# Editing a helical minibinder against a DUF4854 protein

The target, a DUF4854 domain-containing protein from Eubacteriales: MRRIRGKFLWALLACTLACASAGCGADDEAKAKAEEEKRLEEKEREAALEAEREAEEARAAAEREPYYLYDNMEEYVASDLVQNLLGSSLAEYNTDEIGFAVRGEGNRLIYEYTYKTLAMTEEMRPLMEQELDKQAEAIQSVADSLQDVVDVEQPTVVVRYLDMNGAQIAAREYTARQDAQ

The starting design, a 64-residue minibinder: MSASRRAEAAFAARLRELERQDAKTERERRQKENLIIILVAAFRFSKSARRQLRAFTGDDGDDD

A model of the two together, with the target as the first chain:
Amino acid sequence: MRRIRGKFLWALLACTLACASAGCGADDEAKAKAEEEKRLEEKEREAALEAEREAEEARAAAEREPYYLYDNMEEYVASDLVQNLLGSSLAEYNTDEIGFAVRGEGNRLIYEYTYKTLAMTEEMRPLMEQELDKQAEAIQSVADSLQDVVDVEQPTVVVRYLDMNGAQIAAREYTARQDAQ
Amino acid sequence: MSASRRAEAAFAARLRELERQDAKTERERRQKENLIIILVAAFRFSKSARRQLRAFTGDDGDDD
Repeated sequence: MRRIRGKFLWALLACTLACASAGCGADDEAKAKAEEEKRLEEKEREAALEAEREAEEARAAAEREPYYLYDNMEEYVASDLVQNLLGSSLAEYNTDEIGFAVRGEGNRLIYEYTYKTLAMTEEMRPLMEQELDKQAEAIQSVADSLQDVVDVEQPTVVVRYLDMNGAQIAAREYTARQDAQ
Repeated sequence: MSASRRAEAAFAARLRELERQDAKTERERRQKENLIIILVAAFRFSKSARRQLRAFTGDDGDDD
């Protein structure tokens, strides 16, 4: 409790108010104290209700406004929120064997995975494509969610896999659905 | 703790952190939901990439 002096000062102020309640004639002072306590309780309740109304109004206003927080995908990916989230995740997902990067390019959000120690063979391509197809709903879900965040038409998510030479093993892209909820 | 276990632990911790964040406005709530979706997707794609690497190389050593 080292730095609560400011809050302690407010507590002293409240304590002073309580002391004032004892200063009048017996019955008149008891009534004055009770009335002052009632006024303080009413003010506290009113402040709580006002804060609740303000929070409700802010939520309602946000529902009426567009949810676009960013002008393009590059700005979104570069934002502190995304960088803090994916920066930590990049550290854990980036290993000596697999590189991971997220980039924004126009209307595209790109998840890029690089096998650092693996040269592609032709047999790998259909297997990776099959895995990407299993992920279609997840990729689509990301794309749909970007509609509320980035001010681009037809937000699109790309997931791609590269080998150690930068050759593309497989990729898929999915575009946000306009008639989704 | 292996690399895969560390990644799973980091994912779970970050997911709990996002779920705990106070969201006073609808905009903040939708932003949080979007970030959770992004995080879950990144984790899912990374697990798939690691699984496929093991399949291609036959490496089952420090598989997490």

The site combined target helices, bearing L81, L85, Y93, M128 and S145, with strands bearing I98, Y111, Y113 and Y115. The binder's second helix made most of the contacts. Every structure here is a computer model, and every effect on binding was predicted from those models, not measured.

## 1. N34A+F45G+A49L

With N34A+F45G+A49L, all in the second helix, computed binding fell sharply from the starting design. N34 had hydrogen-bonded to target Y76 and S145, F45 had nestled among Y111, Y113 and I139, and A49 had rested against Y113. The mutant had no reliable binding position, and the three effects could not be separated.

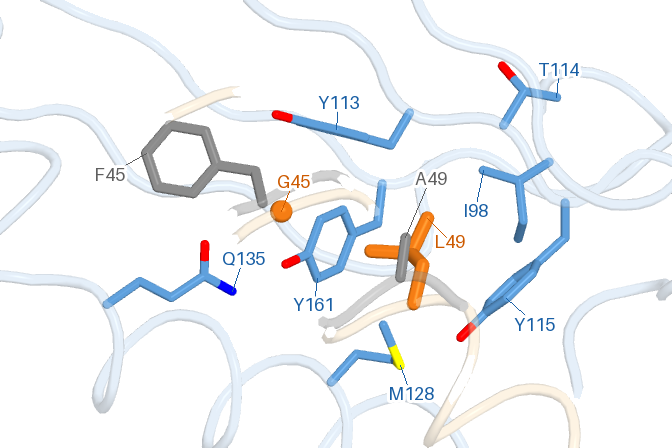
F45G and A49L near target Y113, Y115 and Y161, with old side chains in gray, new ones in orange and target residues in blue. Here and below, any dashes link polar atoms that lie close in one sampled model; some don't hold up in repeat predictions, and the text doesn't count them.

## 2. R30F

R30F, in the second helix, was predicted to be very harmful. The arginine had formed a salt bridge with target D148, and no dependable pose emerged without it. Phenylalanine cannot pair with a carboxylate, which may explain the loss.

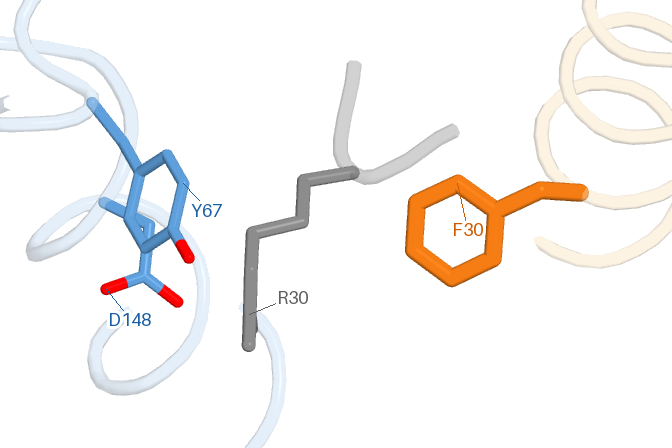
R30F laid onto the earlier pose, beside target Y67 and D148.

## 3. S48N+A49L+L53Y

S48N+A49L+L53Y also sent computed binding far down. Late in the second helix, S48 had hydrogen-bonded to target E131 and Q135, A49's backbone to Y115, and L53 had lain against E97, I98 and Y115. All three replacements were larger, so crowding is plausible, but the pose was too uncertain to tell.

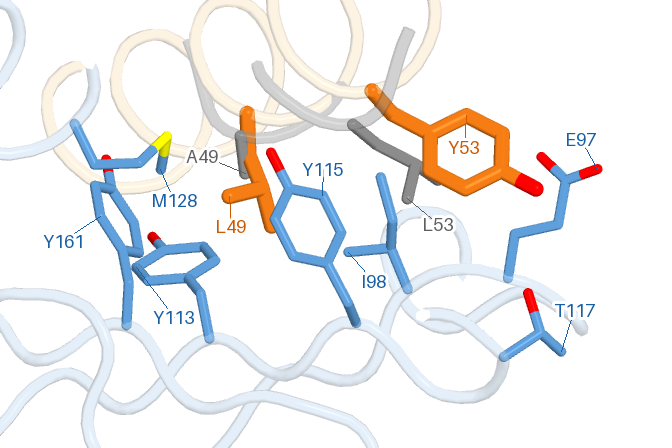
A49L and L53Y near target E97, I98, Y113 and Y115.

## 4. R50N

Computed binding went down with R50N. The shorter asparagine still touched target I98, as the arginine had, but the binder shifted. Its A49 left Y113, while Q31 reached Y70 and L53 reached L118. Arginine's long side chain may have helped hold the second helix in place.

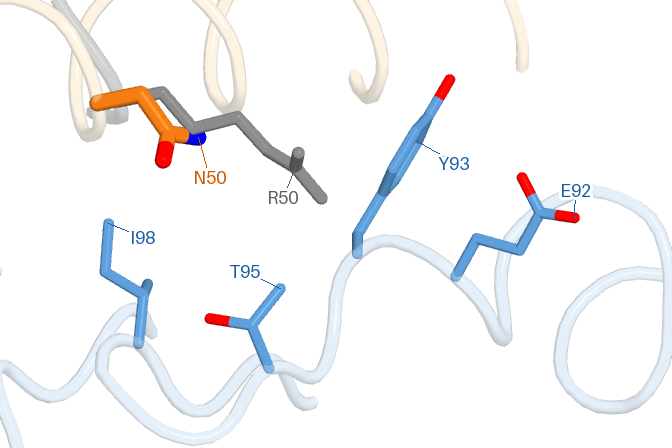
R50N with target E92, Y93, T95 and I98.

## 5. L35K+F45Q+R50Y

The prediction for L35K+F45Q+R50Y was strongly harmful, and the starting design stayed in front. L35 had sat against target L81 and L85, F45 among aromatic and aliphatic residues, and R50 against I98. A charged lysine facing leucines seems a poor match, though with no trustworthy pose, no single edit could be blamed.

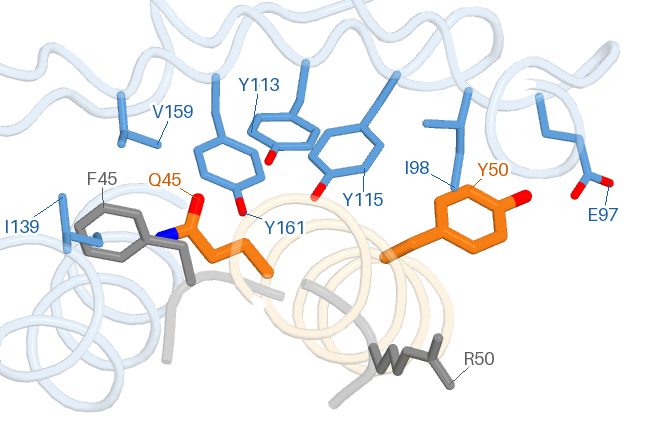
F45Q and R50Y near target I98, Y113, I139 and Y161.

## 6. R27E

R27E raised computed binding by a large margin. Near the start of the second helix, the glutamate kept the arginine's contact with target L69 and added Y67. Elsewhere, binder Q31 hydrogen-bonded to Y70, N34 packed against Y76, and L18 met L85. E27 formed no salt bridge with the target, so the gain may reflect better seating of the helix. This became the best design so far.

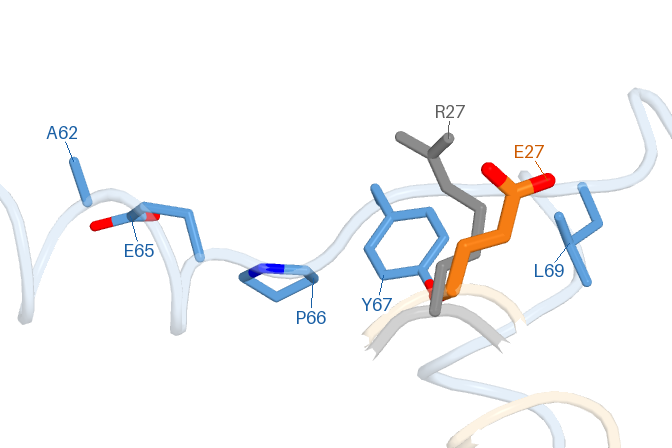
R27E beside target E65, P66, Y67 and L69.

## 7. E26A+I38L+A49E

Adding E26A+I38L+A49E to the R27E design proved very harmful in the prediction. E26 had only grazed target Y67, whereas I38 had lain against V82, L85 and L86. A49E put a longer, charged side chain where a methyl group had met Y113. That could be costly, but the model found no convincing pose in which to check it.

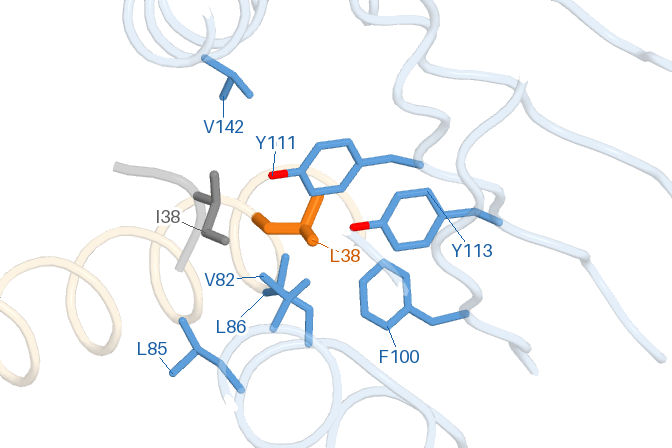
I38L laid onto the earlier pose, among target V82, L85, L86 and Y111.

## 8. I38F

I38F was predicted to be harmless, with no clear gain. From the middle of the second helix, the ring kept isoleucine's contacts and also reached target Y76, L90, V102 and L109, while binder L18 lost L85. This hydrophobic pocket apparently had room to spare, yet filling it brought no computed advantage. I38 was retained.

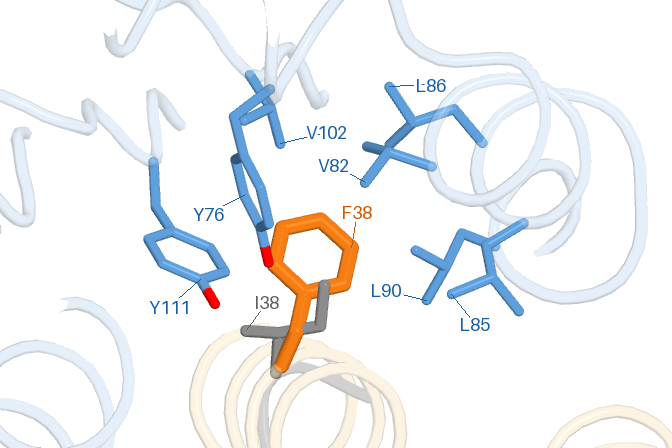
I38F among target Y76, V82, L85, L86, L90, V102 and Y111.

## 9. A49L

On its own, A49L lowered computed binding. Alanine had touched target Y113 and made a backbone hydrogen bond to Y115. Leucine instead packed against Y115, L118 and M128, with the binder in a different pose. The original arrangement probably had space only for a small residue, which may also have contributed to the losses in mutants 1, 3 and 7.

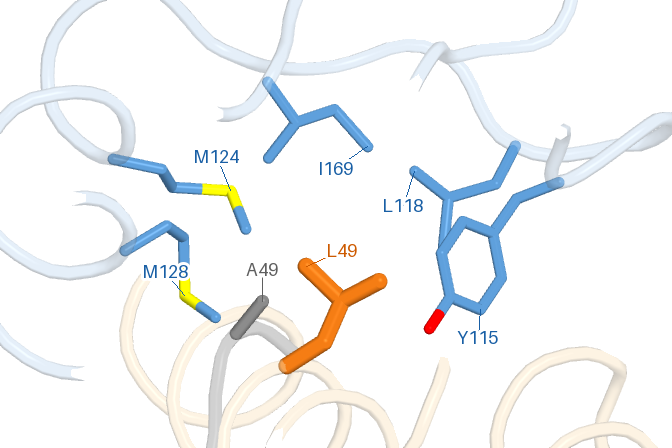
A49L near target Y115, L118 and M128, with the old binder laid onto the new pose.

## 10. E26Y+A49E+Q52E

Computed binding dropped steeply with E26Y+A49E+Q52E, and no credible pose remained. Besides replacing the peripheral E26 and enlarging A49, this mutant changed Q52, which had touched target M128 and hydrogen-bonded to E131. A glutamate there might repel E131, although that edit was not tested alone.

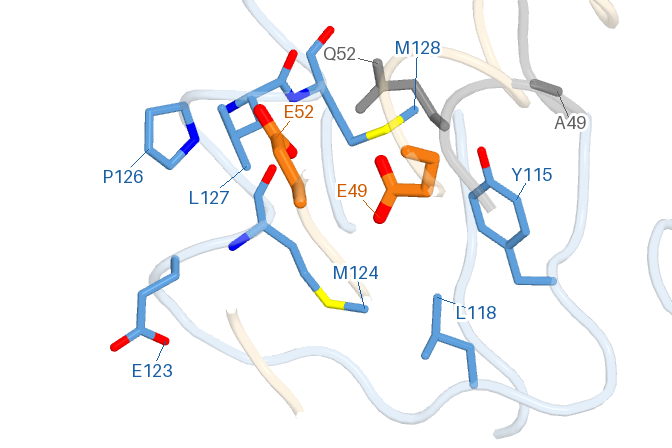
A49E and Q52E laid onto the earlier pose, near target Y115, L118, L127 and M128.

## 11. Q31E+I37D+S48I

Q31E+I37D+S48I, spread along the second helix, was predicted to be helpful. E31 kept target L81 but lost glutamine's contact with L69 and hydrogen bond to Y70. Where I37 had only packed, D37 hydrogen-bonded to S141 and S145, whose hydroxyls suit a carboxylate. I48 traded serine's hydrogen bond to E131 for packing against E131, Q135 and Y161.

Either new interaction could have contributed, but the credit belongs to the set. All three edits joined R27E in the best design so far.

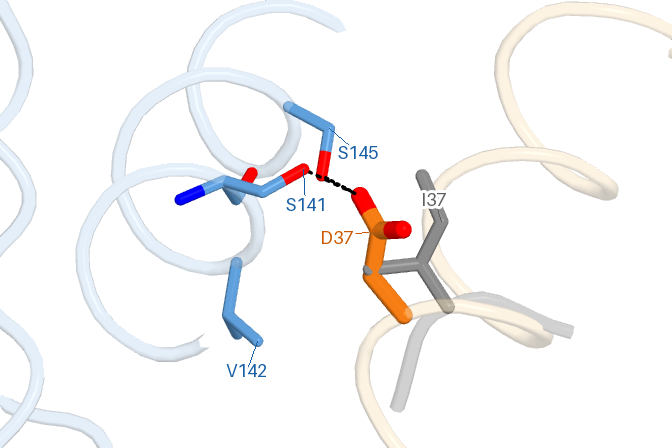
I37D with target S141, V142 and S145.

## 12. F45G

F45G left computed binding about level. Removing the ring erased its packing against target Y111, Y113, Q135, I139 and V159, while the backbone hydrogen bond to Y161 survived. Binder D37 and R44 also lost hydrogen bonds to S141 and Q135, respectively. The contacts do not explain why so much could go at so little cost. F45 stayed.

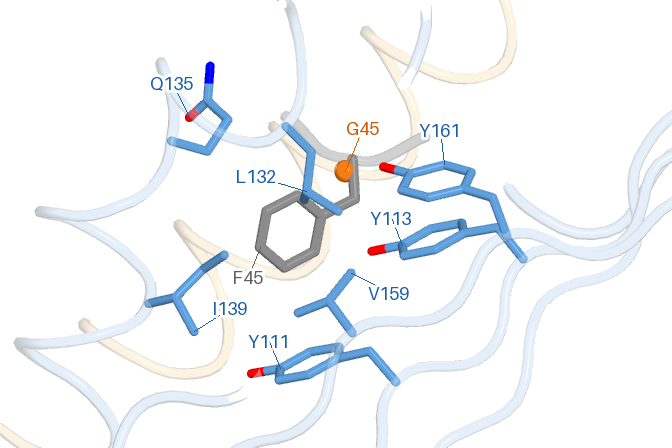
F45G among target Y111, Y113, Q135, I139, V159 and Y161.

## 13. E26R

A large fall in computed binding followed E26R. Neither side chain, early in the second helix, touched the target consistently. Farther along, however, binder N34 lost its packing on Y76 and D37 its hydrogen bond to S145, while S46 gained Y113. The charge reversal may have unsettled this arginine-rich part of the binder, but no direct contact accounts for the result.

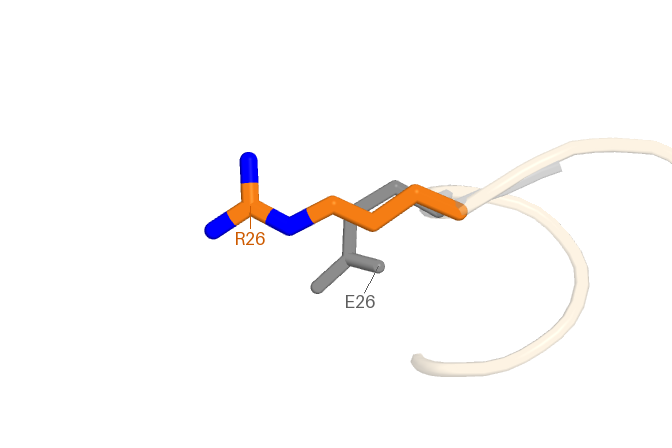
E26R, with no target residue near enough to be drawn.

## 14. A7V+A41G+F45G

Together, A7V+A41G+F45G were predicted to be highly harmful. The pose shifted: in the first helix, V7 met target Y68 where alanine had met Y93, and R6 lost its salt bridge to E92. G41 only brushed Y111, which alanine had packed against, and G45 kept its backbone bond to Y161.

Since F45G alone was tolerated, the other edits or the combination were probably responsible. Two nearby glycines could well loosen a helix.

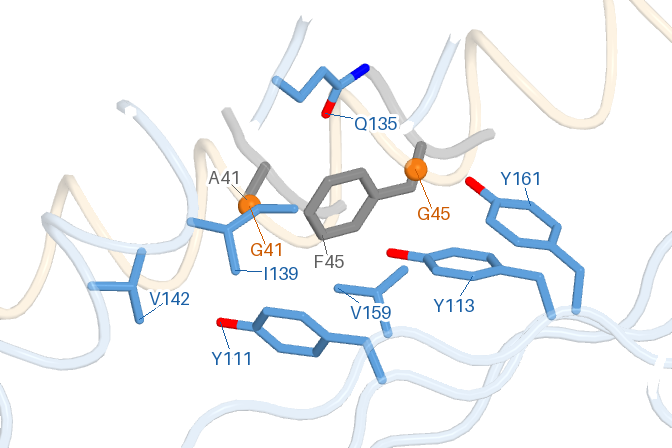
F45G and A41G near target Y111, Y113, I139 and Y161.

## 15. I38F+F43Y+Q52V

I38F+F43Y+Q52V made little difference to computed binding. F38 again reached deeper into the hydrophobic pocket, Y43 preserved phenylalanine's contact with target Y93, and V52 kept M128 while exchanging E131 for L127. Elsewhere, binder E31 gained a hydrogen bond to Y70 and D37 lost one to S141. Gains and losses may have cancelled, and these edits were not kept.

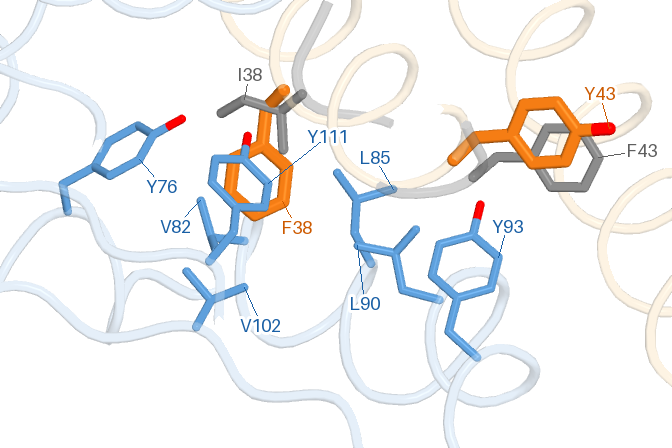
I38F and F43Y near target V82, L85, L90, Y93 and Y111.

## The final design

The best design overall was mutant 11, carrying R27E+Q31E+I37D+S48I: MSASRRAEAAFAARLRELERQDAKTEEERREKENLIDILVAAFRFSKIARRQLRAFTGDDGDDD

Its computed binding was far above that of the start, and its interface was modelled with confidence.

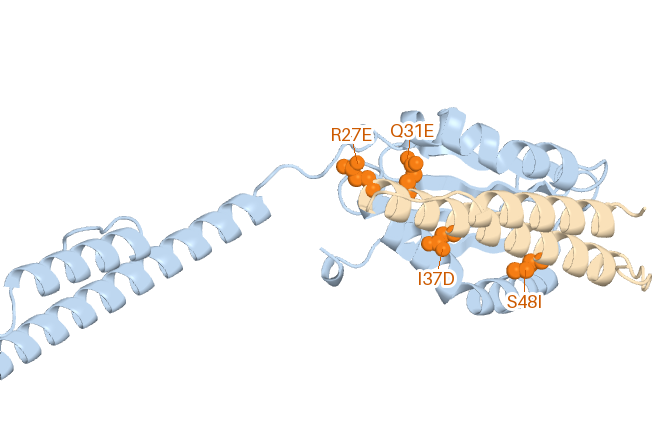
The final complex, with the target in pale blue, the binder in pale orange and side chains that differ from the start as orange spheres.

## What this target wants

The predictions favor a long helix with hydrophobic side chains facing the target's nonpolar patches: binder L35, I38 and L39 around target L85, F43 on Y93, L53 on I98 and Y115, and F56 on L118 and M128. Several of these rest on modelled contacts alone. Position 38 accepted isoleucine or phenylalanine, and F45's ring was dispensable in the best design.

At the polar end, they favor glutamate at binder positions 26 and 27, R30 beside target D148, and N34 bonding to Y76 and S145. E31, D37 against the target serines, and I48 against Y161 were supported as a group.

They also favor keeping A49 small and R50 long. The changes to avoid are arginine at 26, phenylalanine at 30, leucine at 49 and asparagine at 50, each predicted to be harmful alone. Glutamate at 49 and paired glycines at 41 and 45 are suspect too, though they appeared only alongside other edits.